Student: This site mixes exposed leucine and phenylalanine side chains with lysines, an arginine and a glutamate. How can a binder cover the greasy parts without leaving the charges unpartnered? The target is a PRD domain-containing protein from Clostridioides difficile, and the binder is an 86-residue minibinder.

Target sequence: MDSVKLFNYVNSSLFTIIELIDENLKSKFKLGYILHCSFMIERCFKNTTFPYNNITELISKNHELYSLIREAFKPTEAYFNILIPDEEIAYIIDMINEYLNK

Starting binder: EKIRFSYTENGVSFRIEEENGKVTAKLTDEDGEVFEVSVPVEELSKPEAAEKVMLKLARKLIDEGFDIDESHELIFVKIAVEATKL

Structure prediction before any mutation:
Amino acid sequence: MDSVKLFNYVNSSLFTIIELIDENLKSKFKLGYILHCSFMIERCFKNTTFPYNNITELISKNHELYSLIREAFKPTEAYFNILIPDEEIAYIIDMINEYLNK
Amino acid sequence: EKIRFSYTENGVSFRIEEENGKVTAKLTDEDGEVFEVSVPVEELSKPEAAEKVMLKLARKLIDEGFDIDESHELIFVKIAVEATKL
């Protein structure tokens, strides 16, 4: 896995997502997001992705966020020739929601 | 003690060491300051182990006031790529 390309694509996926996060939390969110997504892309490449329970309900309740994340990762999927399964998108949704609560 | 993994770039070093049933992930920054987290060795056999250890270390760095910049983020990605080989 080319680590510079991995960093660049994962970092680029943050462009719109980071705007959802309160300024005082952005640094902590960003580092955790970059680490998680780096491991996630490796799992997609190795076909060892994690399962997620109740995936249909999660995506339905979070459809706008799901669409945002899916769009953000399209260049990554194309470059690495991978498909990120909905179950892995769900873990990203959970991570973002953890930071969005009011 | 046993070094299971070591990586150094741009004055930042990362090590995974095992001793007494514990595995310690250590990051030494450019100024020589050490940040570390330990987990029981049994945790390293789980598929999410490397990610969880790295996330614990990252949270510790932020909580202790370490100023993370883009070069640090890249180094963490490089460590993540190497750690998946364990």
């Amino acid at each position: 896995m080319d680590s510079v390309k991995l960093f660049n694509y994962v970092n680029s996926s943050l462009f719109t997502i980071i705007e959802l996060i309160d300024e005082n939390l952005k640094s902590k969110f960003k580092l955790g997001y970059i680490l998680h997504c780096s491991f996630m892309i490796e799992r997609c490449f190795k076909n060892t992705t994690f399962p997620y329970n109740n995936i249909t309900e999660l995506i339905s309740k979070n459809h706008e966020l799901y669409s945002l994340i899916r769009e953000a990762f399209k260049p990554t999927e194309a470059y690495f020739n991978i498909l990120i399964p909905d179950e892995e998108i769900a873990y990203i949704i959970d991570m973002i929601n953890e930071y969005l609560n009011k | 003690e046993k070094i299971r993994f070591s990586y150094t770039e741009n004055g930042v070093s990362f090590r995974i060491e095992e001793e007494n049933g514990k595995v310690t992930a250590k990051l030494t920054d450019e100024d020589g300051e050490v940040f570390e987290v330990s987990v029981p060795v049994e945790e390293l056999s789980k598929p999410e182990a490397a990610e969880k250890v790295m996330l614990k270390l990252a949270r510790k760095l932020i909580d202790e006031g370490f100023d993370i910049d883009e070069s640090h983020e890249l180094i963490f990605v490089k460590i993540a790529v190497e750690a998946t080989k364990l």

Tutor: It begins with two helices laid against the site. Their nonpolar residues cover the target's Leu31, Leu35 and Phe39, while binder Glu51, Asp63 and Glu73 pair with target Arg43, Lys28 and Lys30, respectively. All structures and outcomes here are computed rather than measured, so real binding may differ. Each round mutates the best design so far, the parent sequence.

Student: What does E48Q/F76L do?

Tutor: Predicted affinity rises, and this becomes the parent sequence. In the first helix, Gln48 sheds a charge and still rests on target Phe50. In the second, the smaller Leu76 keeps target Leu31 but gives up Leu35. The contacts don't explain the gain.

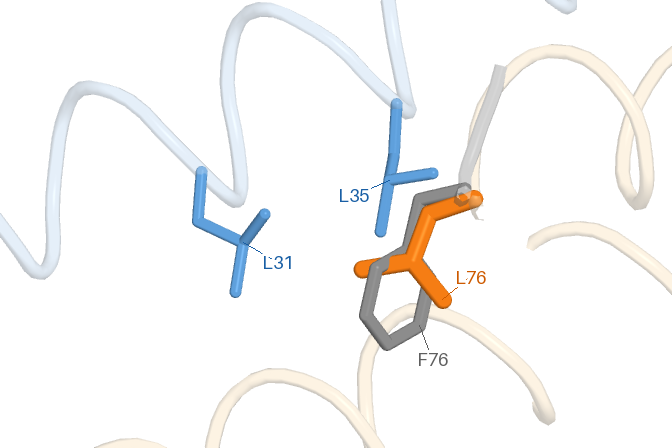
F76L beside target Leu31 and Leu35, with the old side chain gray, the new one orange and target residues blue. Throughout, dashed lines are the polar contacts of just the one model drawn; the text goes by what most predictions agree on, which may be fewer bonds.

Student: And P47G/A80V/K85N?

Tutor: It ranks higher and is carried forward. Ala80 touched target Phe39, and the larger Val80 also reaches Ser38. Near the binder's end, Asn85 hydrogen bonds to target Lys46, where Lys85 had no steady partner and may have been repelled. Position 47 makes no lasting contact either way. Packing and charge could both contribute.

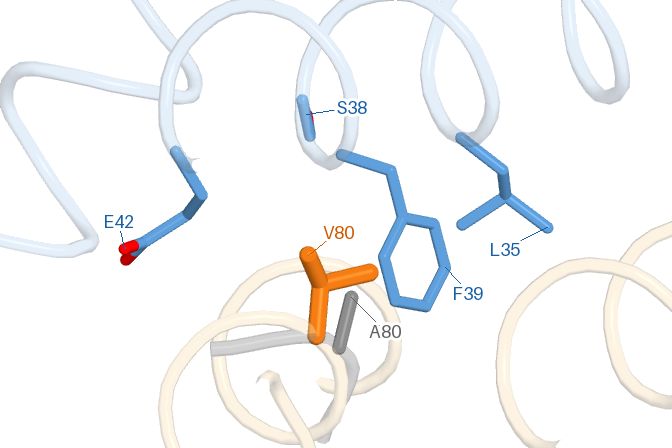
A80V with target Leu35, Ser38, Phe39 and Glu42.

Student: What about K52R/L74I/A83L?

Tutor: This is predicted to boost binding, so all three mutations join the parent sequence. Ile74 keeps target Phe7 but loses Val4, Leu83 grazes Phe39, and Arg52 has no steady target contact. Binder Thr84 regains its packing on Phe39, lost in the previous round, but other contacts disappear, leaving the cause unclear.

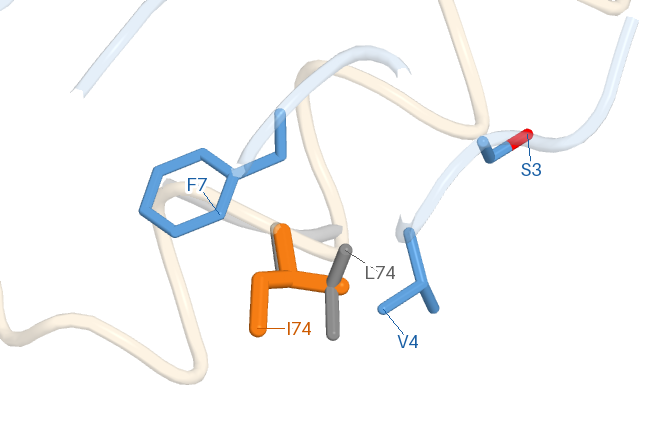
L74I with target Ser3, Val4 and Phe7.

Student: How does E73Q/I74V fare?

Tutor: It ranks about level, so the parent sequence stays. Both new residues still lie against target Phe7, but neutral Gln73 loses the salt bridge to Lys30. That charge pair appears dispensable here.

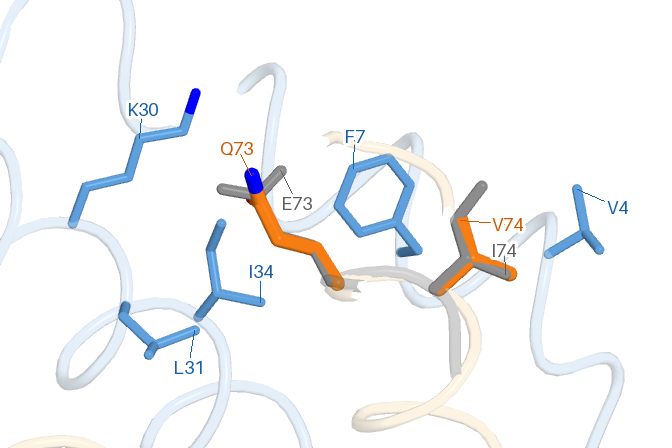
E73Q/I74V with target Phe7, Lys30 and Ile34.

Student: And E51V/D63A/I74A?

Tutor: Predicted affinity falls sharply, and no reliable binding arrangement emerges. Glu51 hydrogen bonded to target His36 and paired with Arg43, Asp63 paired with Lys28, and Ile74 covered Phe7. Valine and alanine cannot make those polar bonds, and alanine offers little packing, so the losses probably add up.

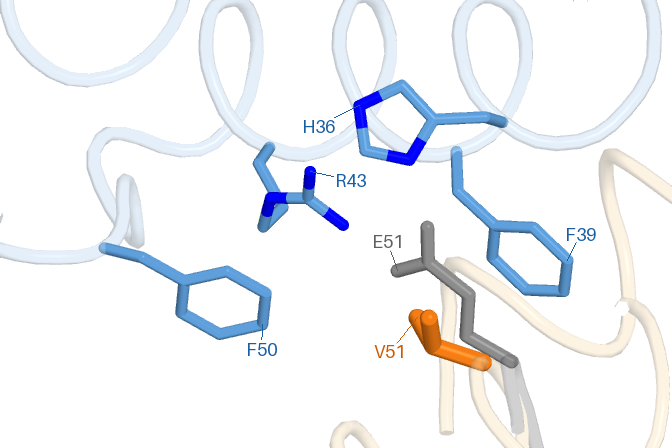
E51V laid onto the parent sequence's pose, with target His36, Phe39 and Arg43.

Student: What happens with E51Q/L55N/V77S?

Tutor: It ranks much lower. Gln51 hydrogen bonds to target His36 and Arg43, but without the charge pairing. Leu55 sat against target Gly32 and His36, and Val77 against Leu6 and Phe7; their polar replacements only brush the surface. Losing nonpolar cover on both helices is a plausible cost.

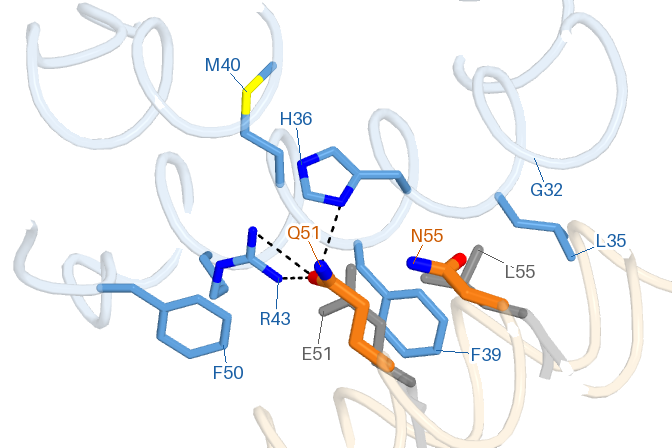
E51Q/L55N with target Gly32, Leu35, His36 and Arg43.

Student: And E51D/R59Y/D63E?

Tutor: It is computed to be strongly unfavorable. The shorter Asp51 keeps the salt bridge to target Arg43 but loses the hydrogen bond to His36, which binder Leu55 also stops touching. Tyr59 packs against target Lys28 as arginine did, and Glu63 retains that lysine's salt bridge. Preserving charges is evidently not enough.

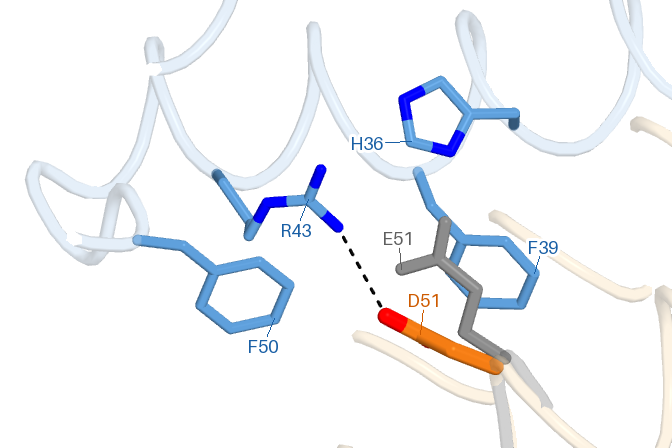
E51D with target His36, Phe39 and Arg43.

Student: What about E51D/K78R?

Tutor: Predicted affinity falls. This time Asp51 holds target His36, Phe39 and Arg43, and Arg78 touches Ser3 just as lysine did. The contacts give no clear reason, though aspartate's shorter reach might strain the fit.

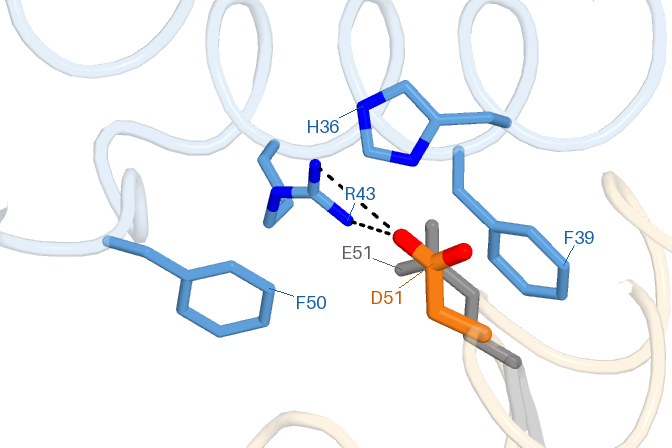
E51D near target His36, Arg43 and Phe50.

Student: And E51D/T84S?

Tutor: This pair ranks worse. Asp51 again keeps its partners. Ser84 retains the backbone hydrogen bond to target Lys46, but loses threonine's packing on Phe39 and its side-chain hydrogen bonds to Glu42 and Lys46. Every Asp51 variant so far ranks lower, which suggests glutamate fits better, although each carries other mutations.

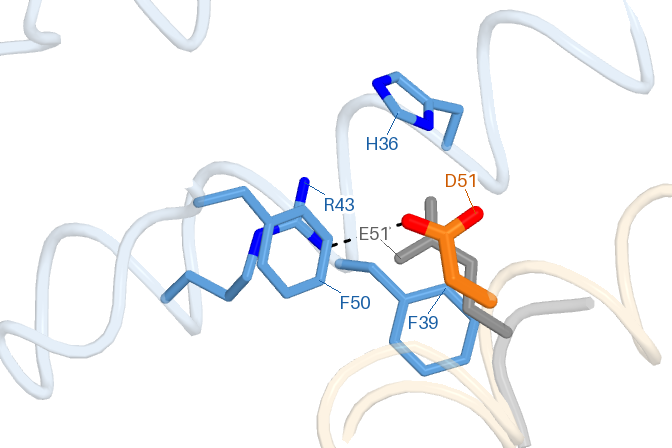
E51D facing target His36, Phe39 and Arg43.

Student: What does A58F/V80A/V81F do?

Tutor: It is predicted to diminish binding greatly, with no dependable placement on the target. Ala58 sat against target Leu31 and Val81 against Ser3, where phenyl rings may be too bulky. Ala80 also undoes the earlier enlargement beside Ser38 and Phe39.

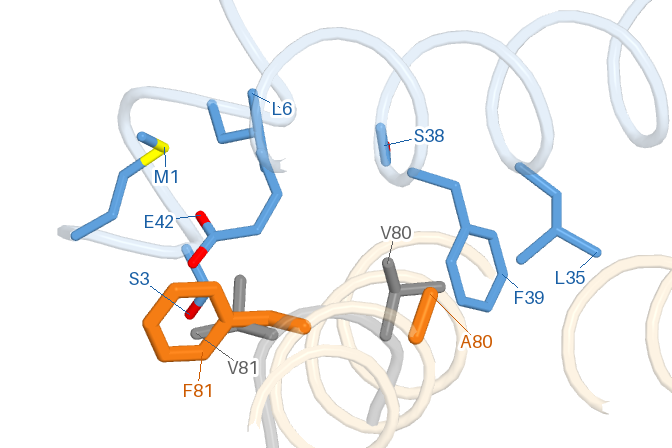
V81F/V80A with target Met1, Ser3, Ser38 and Phe39.

Student: And A50L/D63N/K78E?

Tutor: Predicted affinity is essentially unchanged, and the parent sequence stands. Binder Leu50 only skims target Phe39, as alanine did. Asn63 trades the salt bridge with target Lys28 for a hydrogen bond, and Glu78 adds a hydrogen bond to Ser3. These positions seem tolerant, unless gains and losses cancel.

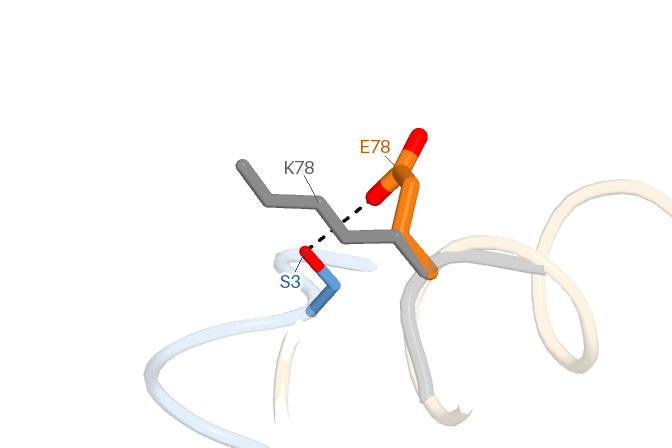
K78E with target Ser3.

Student: How about E73H/I74S/V80Q?

Tutor: It ranks far lower, and the predicted complex is too uncertain to read contacts from. Glu73 and Ile74 both lay on target Phe7, and Val80 on Ser38 and Phe39. Polar serine and glutamine probably make poor covers for those aromatic rings.

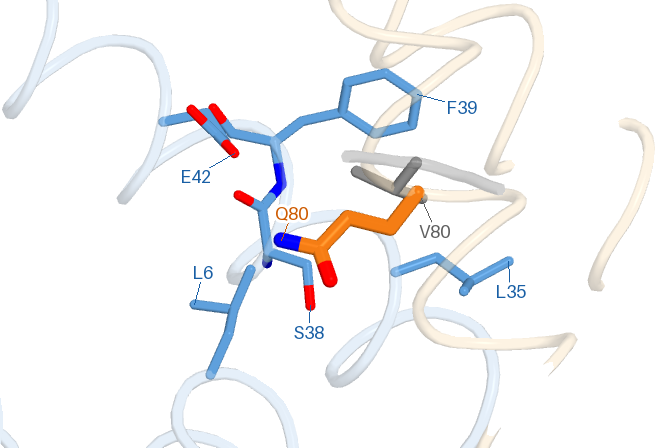
V80Q laid onto the parent sequence's pose, with target Leu35, Ser38 and Phe39.

Student: And E73S/I74L/L83M?

Tutor: Predicted affinity falls steeply. Ser73 still touches target Phe7 but loses Lys30, Leu74 regains Val4, and Met83 packs against Phe39. Elsewhere, binder Leu55, Ile62 and Thr84 each lose an interaction. Since Gln73 managed without the salt bridge, a wider shift in fit seems the likelier explanation.

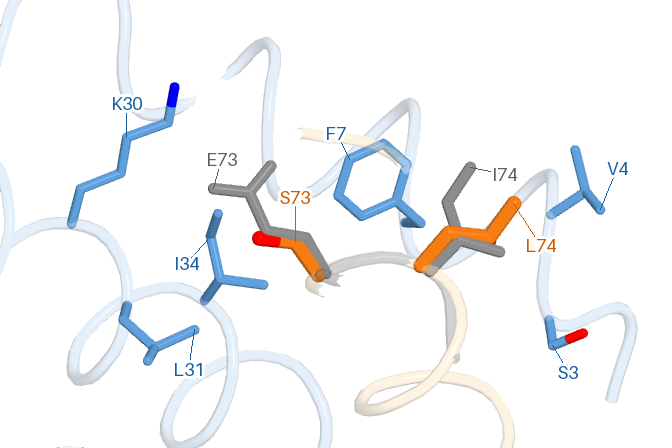
E73S/I74L with target Val4, Phe7 and Lys30.

Student: What about L76R/V81A?

Tutor: The pair is computed to be highly unfavorable, and the binder finds no convincing position. Arginine brings a charge to where Leu76 met target Leu31, while alanine trims the side chain that touched Ser3. Burying that charge could be costly.

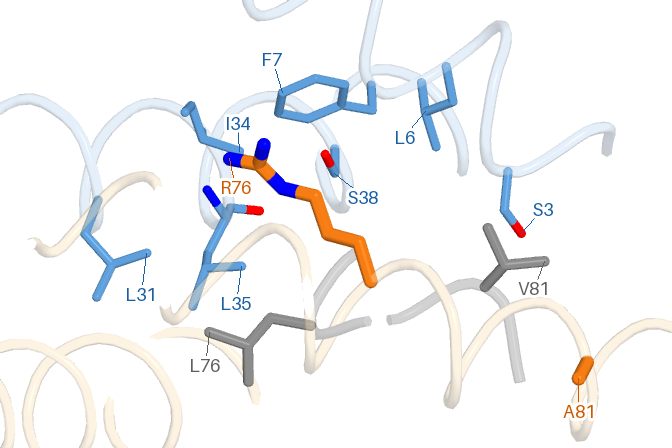
L76R/V81A laid onto the parent sequence's pose, with target Ser3, Leu31 and Leu35.

Student: And L55E/A58L/E73L?

Tutor: It ranks much worse. Glu55 leaves target Gly32 and His36 and puts an acid against nonpolar Leu35. Leu58 extends from target Leu31 to Leu35, and Leu73 keeps Phe7 while exchanging Lys30 for Leu31. Binder Asp63 also loses its salt bridge. The added bulk may displace the helices, so more nonpolar contact need not help.

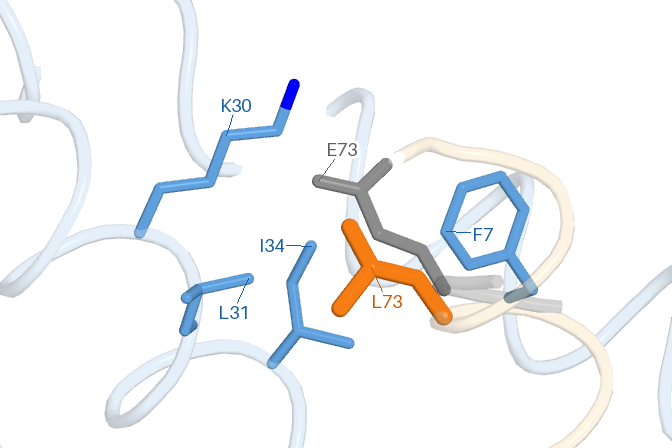
E73L with target Phe7, Lys30 and Leu31.

Student: What does Y7L/V41T/A49I do?

Tutor: The ranking barely moves, so the parent sequence is kept. These binder positions lie in a strand, a loop and the first helix, and none steadily touches the target before or after.

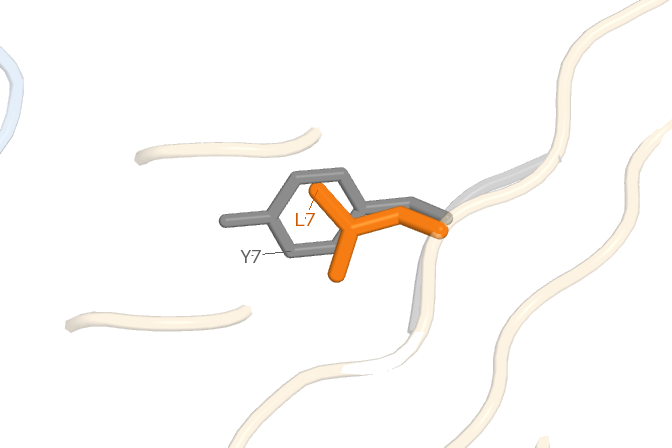
Y7L, with no target residue close enough to draw.

Student: And F14V/D29L/E43G?

Tutor: Predicted affinity falls. These binder strand and loop positions also lack steady target contacts, yet Ile62 loses target Ser27 and Asp63 loses its pairing with Lys28. The mutations may disturb the scaffold that positions the helices.

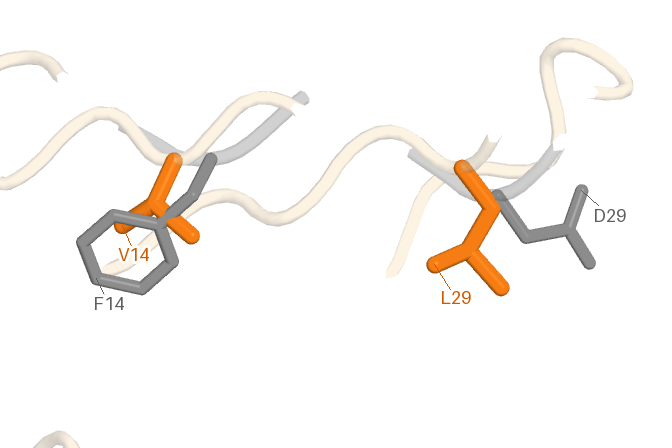
F14V/D29L, with no target residue close enough to draw.

Student: How does M54I/I62V/N85I fare?

Tutor: It is predicted to diminish binding markedly. Ile54 keeps methionine's contact with target Phe39, but the shorter Val62 holds Lys28 and Leu31 without reaching Ser27. Ile85 cannot replace asparagine's hydrogen bond to target Lys46, and Thr84 loses its side-chain bond there too. Both ends of the interface seem to loosen.

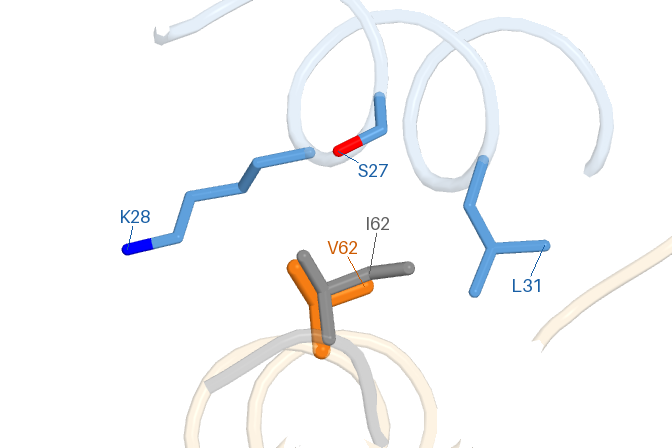
I62V with target Ser27, Lys28 and Leu31.

Student: And T28I/E30K/T84S?

Tutor: This ranks far lower. Binder positions 28 and 30, in a strand and a loop, have no steady target contact. Ser84 again loses the Phe39 packing and the side-chain bonds to target Glu42 and Lys46, and Asn85 lets go of Lys46 as well. The repeated losses suggest threonine suits this spot, though serine never appears alone.

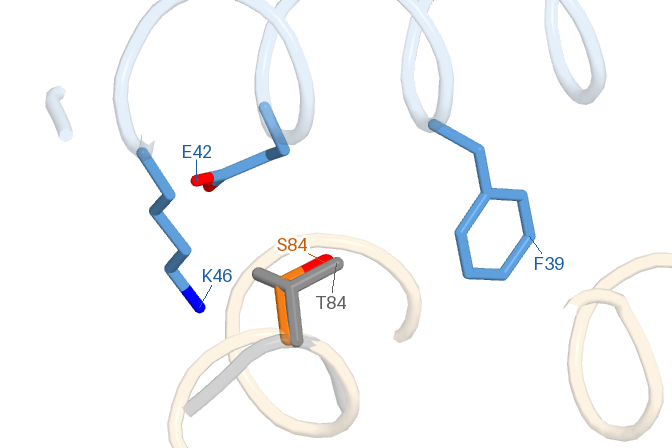
T84S with target Phe39, Glu42 and Lys46.

Student: Which design comes out best?

Tutor: The parent sequence from round three, carrying P47G/E48Q/K52R/L74I/F76L/A80V/A83L/K85N. It ranks far above the start, and its interface is predicted with confidence.

Final binder: EKIRFSYTENGVSFRIEEENGKVTAKLTDEDGEVFEVSVPVEELSKGQAAERVMLKLARKLIDEGFDIDESHEIILVKIVVELTNL

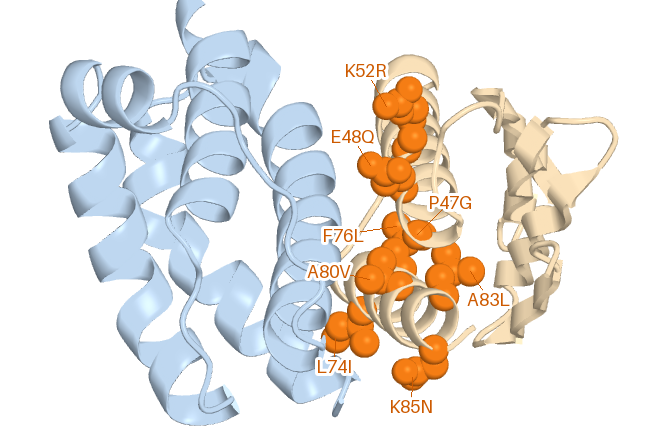
The final complex, with the target pale blue, the binder pale orange and side chains that differ from the start as orange spheres.

Student: So what does this target want from a binder?

Tutor: Since the mutations come in groups, preferences at single positions are inferences. The predictions favor closely fitted nonpolar side chains on both binder helices: Leu55 against target Gly32 and His36; a small Ala58, along with Ile62 and Leu76, around Leu31; Ile74 and Val77 on Phe7; Met54 and Val80 on Phe39; and Val81 by Ser3.

Around that core, they favor binder Glu51, long and negative enough to engage target His36 and Arg43, and Thr84 and Asn85 as hydrogen-bonding partners for Lys46, with the threonine also reaching Glu42. The acids at binder positions 63 and 73 seem replaceable by their amides. The predictions argue against polar or charged replacements in the nonpolar core, extra bulk at position 58, shortening Glu51 or Thr84, and assuming that scaffold mutations are harmless.